Side-chain replacements in a minibinder against a bacterial DUF2383 protein

The starting design was an 84-residue helical minibinder, modelled with its second and third helices lying against a helical surface of a bacterial DUF2383 domain-containing protein. All structures and binding changes described here were computed predictions, not laboratory observations.

Target sequence: MNQEAVTILNDLVETLKDGEKGFSVAAEDTKDATLKTLFSTYSQERAACARELQSLVTSLGGAPEQGGSVAGAAHRGWINLKAAVTGRDDAAILSECERGEDYAKSDYKKALDKTLPQEIRMVVERQYSAILKSHDRVKALRDQRKAASN

Starting binder sequence: SIRGRARRQFDGMVDYFLARYGELLKDNDLFWAFVDEARPFYIRAMDRAYEAGEDLDAKQRLFRDQFYPILGIFVREARRRRAQ

Modelled complex:
Amino acid sequence: MNQEAVTILNDLVETLKDGEKGFSVAAEDTKDATLKTLFSTYSQERAACARELQSLVTSLGGAPEQGGSVAGAAHRGWINLKAAVTGRDDAAILSECERGEDYAKSDYKKALDKTLPQEIRMVVERQYSAILKSHDRVKALRDQRKAASN
Amino acid sequence: SIRGRARRQFDGMVDYFLARYGELLKDNDLFWAFVDEARPFYIRAMDRAYEAGEDLDAKQRLFRDQFYPILGIFVREARRRRAQ
Repeated sequence: MNQEAVTILNDLVETLKDGEKGFSVAAEDTKDATLKTLFSTYSQERAACARELQSLVTSLGGAPEQGGSVAGAAHRGWINLKAAVTGRDDAAILSECERGEDYAKSDYKKALDKTLPQEIRMVVERQYSAILKSHDRVKALRDQRKAASN
Repeated sequence: SIRGRARRQFDGMVDYFLARYGELLKDNDLFWAFVDEARPFYIRAMDRAYEAGEDLDAKQRLFRDQFYPILGIFVREARRRRAQ
């Protein structure tokens, strides 16, 4: 019982750490001061979400996950590569951020489709809501930047 | 054609990397998914650089210097799994 919840939470921590690091890389890569602030804020929010789930894992007697995935590390390198080669094209940076947010959305939805203790479910649902908001804003900004470059 | 040359350059970079690490990576679906995504991006980037009159050799080196470290992530993970 606790082991199943610990596994679910640690998978989400991995996803959150990938998101934290992904937004941090995007903040470094953009030339737009408004996007830099937004990405930094989202990075900090992902880190806070990760710490919250890590605390829950510890309270359940588990060992909290500390880092991201191989796929996430490759994705962050890809963000940097695209920024370097395109001269920091913000539409390209935002597109990769939106793709990362899609993955996080899907991962949270899968976790919520599983059996979770109610107190844990409430935390995960709140974090899912926040991810939906950031995803929609990143998507809207990407679409805005694509339209403006036309 | 520039696009044909770019494709051969990209495939050459992958082949060079696989000459060293192919046994670890040949069946790694994530690695190949990444390579397949990166190929058309490189071709488009080189085509755009050509139309803009940019230094194509410099652009290739910029891409390669960022590309190989990403591929190395897959190698390091494959080695970690074998050590377990």

On binder helix 2, F34, E37, A38 and F41 gathered around target W78. Binder E37 hydrogen-bonded to that tryptophan and formed a salt bridge with target R99, although it also lay near the like charge of target E96. Binder F41 reached further, to target L81, K82, V85 and T86.

Helix 3 followed a mostly nonpolar strip. Binder F63, Q66, F67 and I70 converged on target L81, binder L62 rested against target A84, and binder K59 hydrogen-bonded to the backbone of target V85. Further along, binder I73, F74 and E77 met target A73, A74 and V70, respectively. Each variant was made from the running best, initially this design.

The first variant, F41→M with I70→L, had lower predicted affinity than the running best. Its placement on the target was uncertain, so only the old contacts could be read. Binder F41 had spanned the target from W78 to T86, and binder I70 had fitted against target A74, G77 and L81. Both replacements remained hydrophobic, which suggested that shape mattered at one or both sites. Neither was kept.

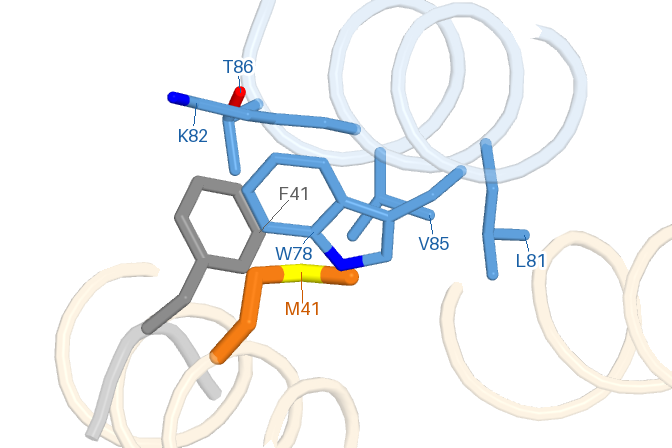
Binder F41→M beside target W78, L81, K82, V85 and T86, with the old side chain gray, the new one orange and target residues blue. These views use one predicted model apiece and draw its polar contacts as dashes; the text counts only contacts that most of the models share.

Owing to A38→Y and L62→F, the modelled complex weakened greatly, and the pair was dropped. Binder A38 had sat against target W78, and binder L62 against target A84. No reliable arrangement emerged for the variant. An alanine touching a large ring often has little spare room, so crowding was a plausible cause, though the added bulk at position 62 could also have contributed.

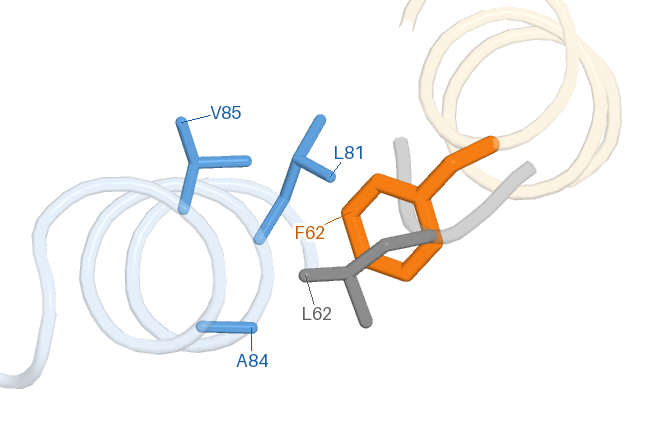
Binder L62→F near target L81, A84 and V85.

The variant with K59→H and F63→S was predicted to bind far less strongly, and its pose was unresolved. Histidine was probably too short to reproduce the lysine's hydrogen bond to the target V85 backbone, while serine offered little of the nonpolar surface that binder F63 had laid over target L81 and V85. The starting design remained the running best.

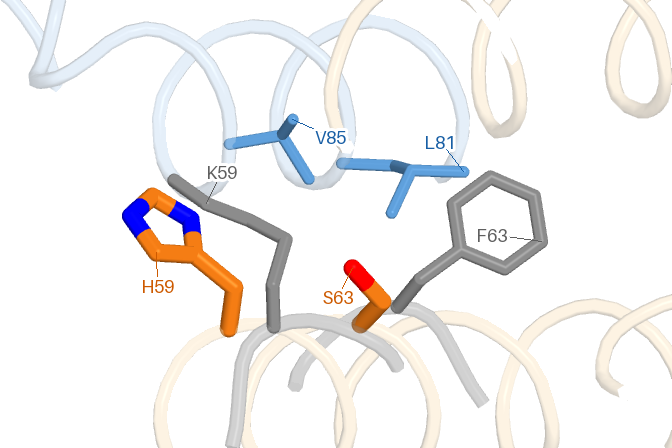
Binder K59→H and F63→S with target L81 and V85.

When the binder was edited by F41→Y, L62→K, F63→Y and F67→H, it was expected to bind much less strongly. Each replacement brought a polar or charged group to residues that had together covered target L81, A84 and V85. Burying such groups costs energy unless they find partners, which may have been the difficulty. Without a trustworthy structure or separate tests, no single replacement could be blamed, and the set was discarded.

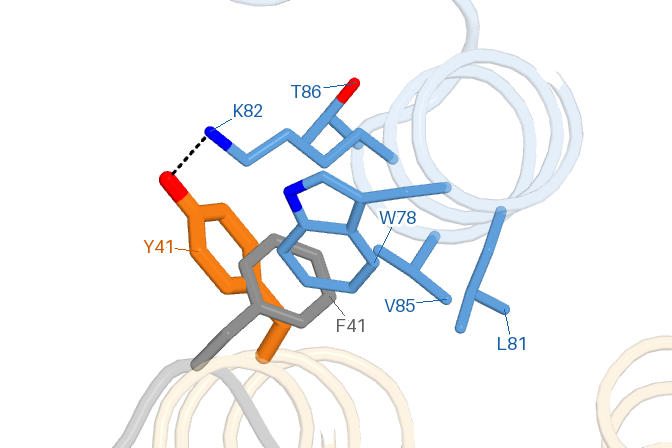
Binder F41→Y among target W78, L81, K82, V85 and T86.

F41→M together with A45→G sharply weakened predicted binding and was not carried forward. The binder again lost its ring beside target W78, and it also lost an alanine that had grazed target V85. The model could not settle on a complex. Glycine tends to destabilize helices, so a looser helix 2 may have compounded the loss of the ring.

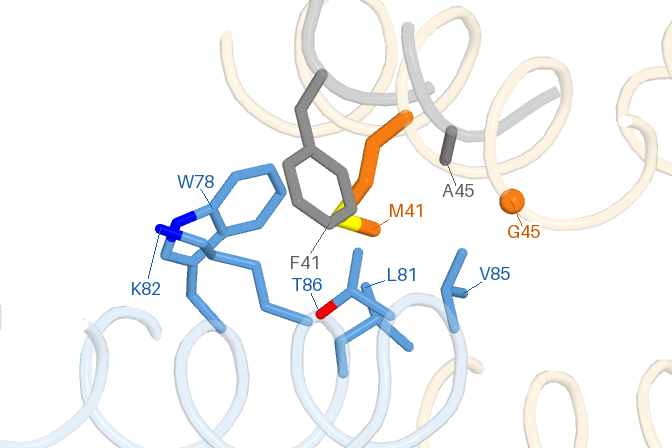
Binder F41→M and A45→G facing target W78, L81, K82, V85 and T86.

For the variant with F41→Y and E77→D, predicted affinity was higher, and it became the running best. Binder Y41 kept an aromatic ring against target W78, K82 and T86 and added a hydrogen bond to T86, while giving up contact with target L81 and V85. The shorter binder D77 still touched target V70. Elsewhere, binder E37 lost both its salt bridge to target R99 and its unfavorable closeness to target E96. The new hydrogen bond was an appealing explanation, but the replacements were not separated. The same tyrosine had appeared in an earlier, losing variant, a reminder that a poor combination does not condemn every member.

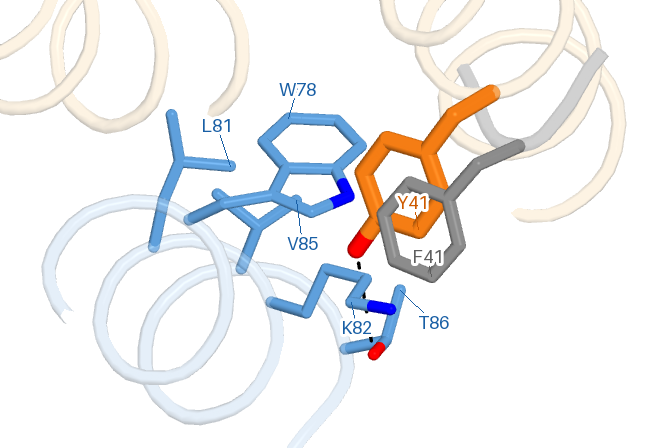
Binder F41→Y alongside target W78, L81, K82, V85 and T86.

With K59→F and F63→V, the computed complex became much weaker and had no well-defined geometry. A phenylalanine side chain could not donate the hydrogen bond that binder K59 had made to the target V85 backbone. Valine, being smaller than the ring it replaced, probably covered less of target L81 and V85. The running best stood.

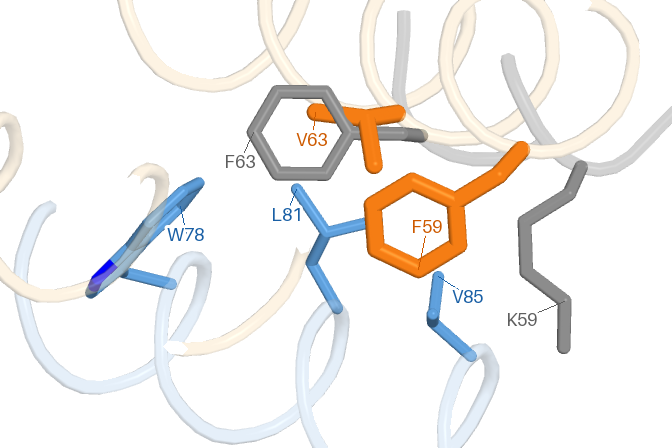
Binder K59→F and F63→V near target W78, L81 and V85.

The variant carrying Y41→Q, Q66→W and F67→W bound far less strongly in the prediction and was set aside. Glutamine removed the ring that had lain against target W78, K82 and T86, while the bulky tryptophans replaced neighbors that had both touched target L81. Lost packing on one helix and crowding on the other were each plausible, but no dependable pose was available to distinguish them.

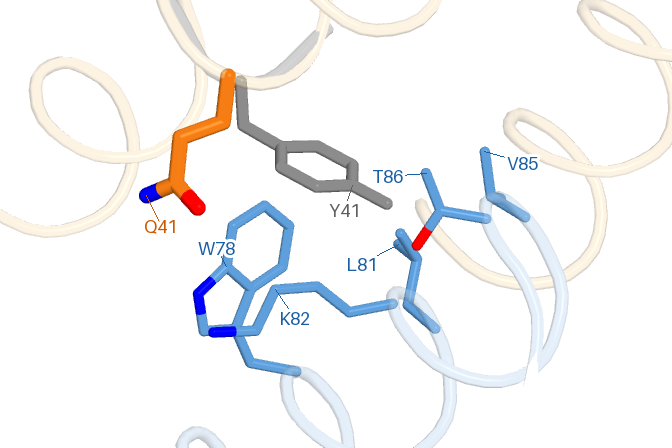
Binder Y41→Q, laid onto the earlier design's pose, with target W78, L81, K82, V85 and T86.

Once edited by E37→Q and Y41→H, the binder was expected to hold the target much less strongly, so neither replacement was kept. Binder E37 had hydrogen-bonded to target W78, and binder Y41 to target T86. The new contacts could not be established. Neutral glutamine is generally a weaker acceptor than glutamate, and histidine is smaller and more polar than tyrosine, so both may have loosened the fit around the target's tryptophan.

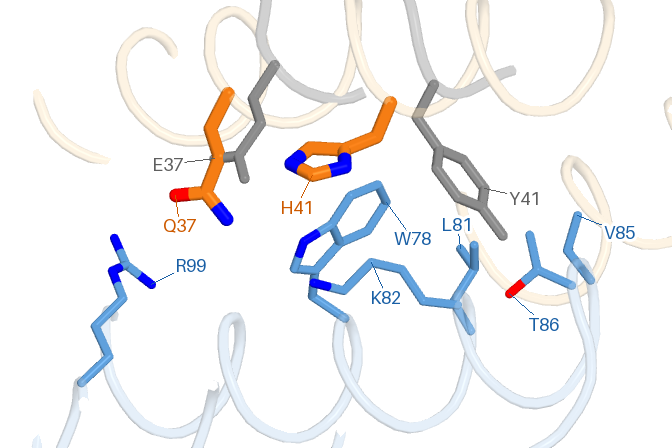
Binder E37→Q and Y41→H with target W78, L81, K82, V85, T86 and R99.

L30→E, F34→I, A38→K and F63→E together greatly weakened modelled binding and were rejected. Binder L30 had only brushed target A71, but binder F34 and A38 had flanked target W78, and binder F63 had covered target L81 and V85. Although the variant could not be placed with confidence, putting charges against these nonpolar surfaces was a likely penalty.

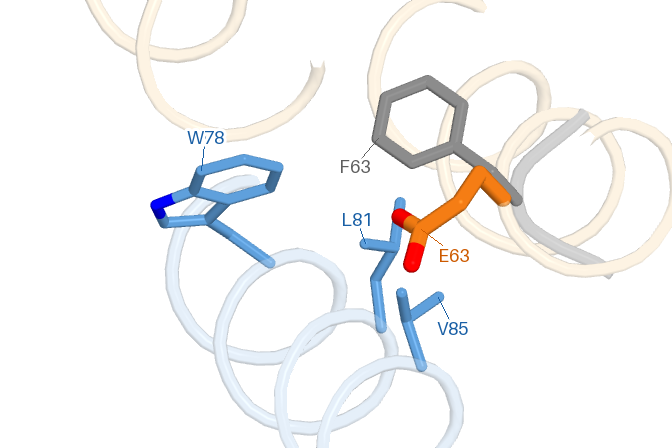
Binder F63→E, superimposed on the earlier design's pose, with target W78, L81 and V85.

The variant with N28→S, R44→E and Q66→Y showed higher computed affinity than the running best and took its place. Binder Q66 had touched target L81, whereas Y66 spread across target N80, L81 and A84. Binder Y41 also regained contact with target L81. Binder positions 28, in a loop, and 44, on helix 2, made no lasting contact before or after. The broad tyrosine ring was therefore the most visible explanation, though indirect help from its companions remained possible.

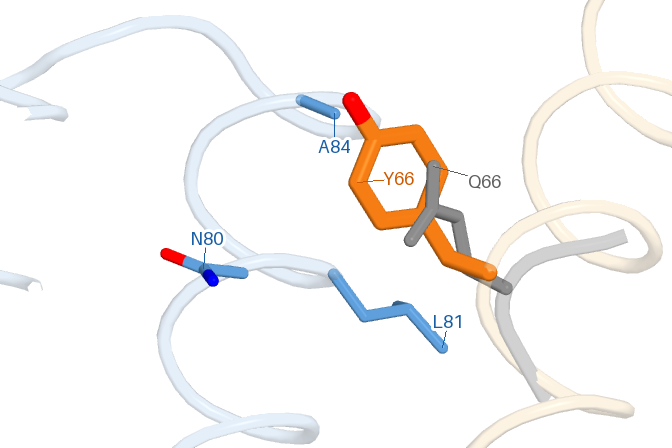
Binder Q66→Y against target N80, L81 and A84.

Owing to L62→Y and F63→L, the predicted complex weakened severely, leaving the running best unchanged. Binder L62 had been touching target V85, and binder F63 both L81 and V85. The variant, whose binding mode was unclear, effectively moved an aromatic ring back by one residue. That step turns a side chain about 100 degrees around a helix, so the new ring probably could not stand in for the old one.

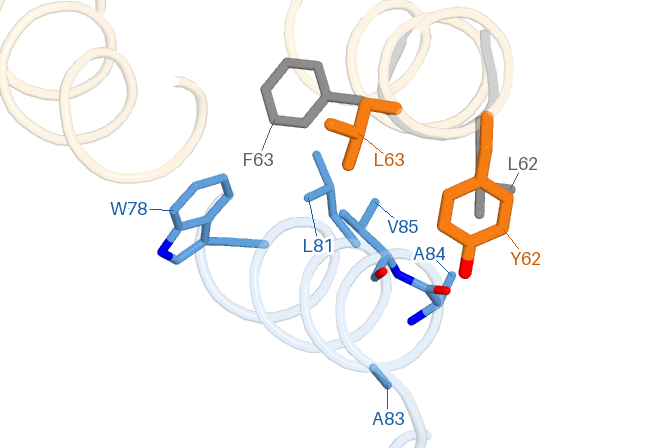
Binder L62→Y and F63→L, laid onto the earlier design's pose, with target W78, L81, A83, A84 and V85.

The variant combining F34→M, L62→F, Y66→F and F74→Y was predicted to bind much less strongly and was not retained. The original residues had met the target at W78, at V85, around L81, and at V70 and A74, respectively. No clear pose emerged, and the old contacts did not single out a cause. Binder position 62 had now received an aromatic ring in several weakened variants, though never on its own.

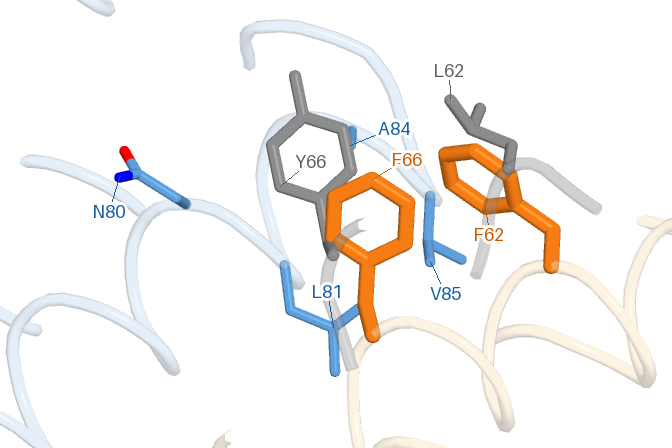
Binder L62→F and Y66→F beside target N80, L81, A84 and V85.

Edited by F34→V, V35→L, R48→E and Q60→K, the binder was expected to bind more strongly, and this variant became the running best. Binder V34 no longer reached target W78, and the other replaced positions stayed out of steady contact. Binder L30 now met target V70, and binder L62 met target A84. However, binder Y41 lost its packing and hydrogen bond with target T86, binder K59 lost its packing against target V85, and binder E37 again approached target E96. These mixed changes did not explain the gain, but they suggested that the T86 hydrogen bond was dispensable.

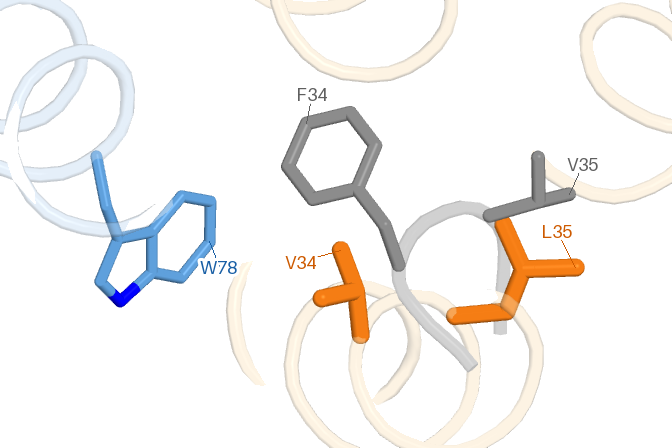
Binder F34→V and V35→L near target W78.

A45→V with M46→Q strengthened predicted binding, and both were carried forward. Binder V45, like the alanine, only skimmed target V85, and position 46 made no stable contact. The visible changes lay nearby: binder Y41 and L62 both picked up contact with target V85, and binder E37 was no longer close to target E96. A small settling of the interface may have been responsible.

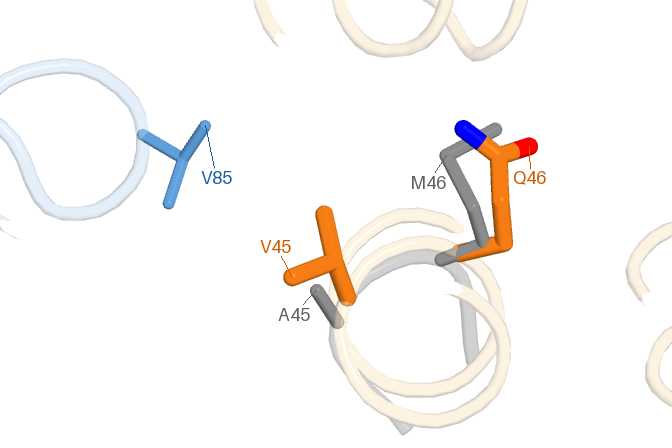
Binder A45→V and M46→Q with target V85.

For the variant with V34→F and G72→R, modelled affinity was higher, making it the running best. The restored binder F34 lay against target W78 again, while binder R72 made no persistent contact. Binder F67 lost touch with target L81, and binder E37 returned to the vicinity of target E96. Renewed aromatic packing may have helped, as may replacing a glycine within helix 3. Because an earlier variant had improved while losing F34, the ring could not be assumed to account for the gain.

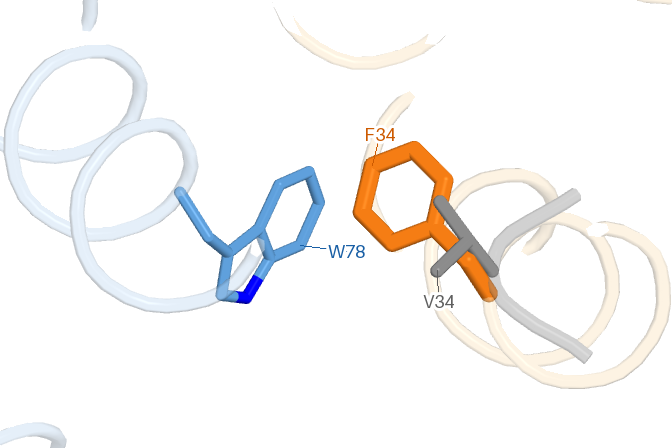
Binder V34→F beside target W78.

With E37→S, A38→M, Y66→F and I70→H, the computed complex weakened greatly, and the replacements were dropped. No reliable structure showed the new contacts. Serine was probably too short to keep binder E37's hydrogen bond to target W78, and it could not form the salt bridge to target R99, which had by then returned. Methionine may have crowded target W78, while histidine put a polar ring where binder I70 had nestled among target A74, G77, W78 and L81.

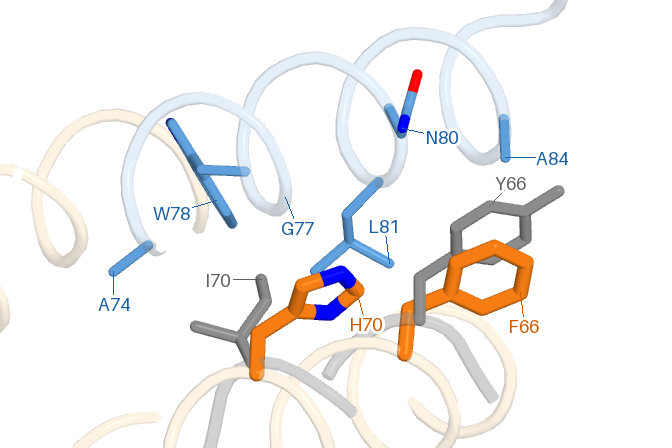
Binder Y66→F and I70→H with target A74, G77, W78, N80, L81 and A84.

The best design overall was thus the variant that introduced V34→F and G72→R. It had a confidently modelled interface and was predicted to bind far more strongly than the starting design. Its net replacements were N28→S, V35→L, F41→Y, R44→E, A45→V, M46→Q, R48→E, Q60→K, Q66→Y, G72→R and E77→D.

Final binder sequence: SIRGRARRQFDGMVDYFLARYGELLKDSDLFWAFLDEARPYYIEVQDEAYEAGEDLDAKKRLFRDYFYPILRIFVRDARRRRAQ

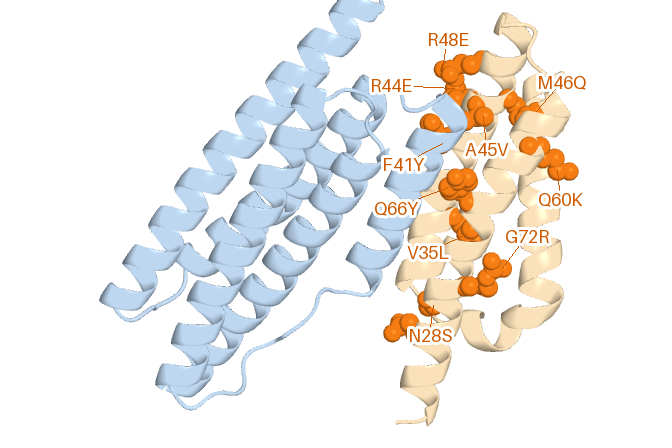
The whole final complex, with the target pale blue, the binder pale orange and side chains that differ from the start shown as orange spheres.

Taken together, the predictions favored a binder that closely covered the target's nonpolar ridge of W78, L81 and V85. On binder helix 2, that meant tyrosine at 41 along the ridge, a small alanine at 38, and glutamate at 37 to pair with target W78 and R99. Phenylalanine at 34 fitted but was not indispensable. On binder helix 3, they favored lysine at 59 for the target V85 backbone, leucine at 62, phenylalanine at 63, tyrosine at 66 across target N80, L81 and A84, and isoleucine at 70 against the small target residues A74 and G77. Binder L30, I73, F74 and D77 covered the adjoining target patch from V70 to A74.

The predictions disfavored combinations that put methionine, glutamine or histidine at binder position 41, enlarged 38, replaced L62, F63 or I70, or brought new charges onto the ridge. Because replacements always came in groups, these were patterns and not isolated effects. The favored variants kept that core and extended its aromatic coverage, with most other replacements falling at the rim or away from the target.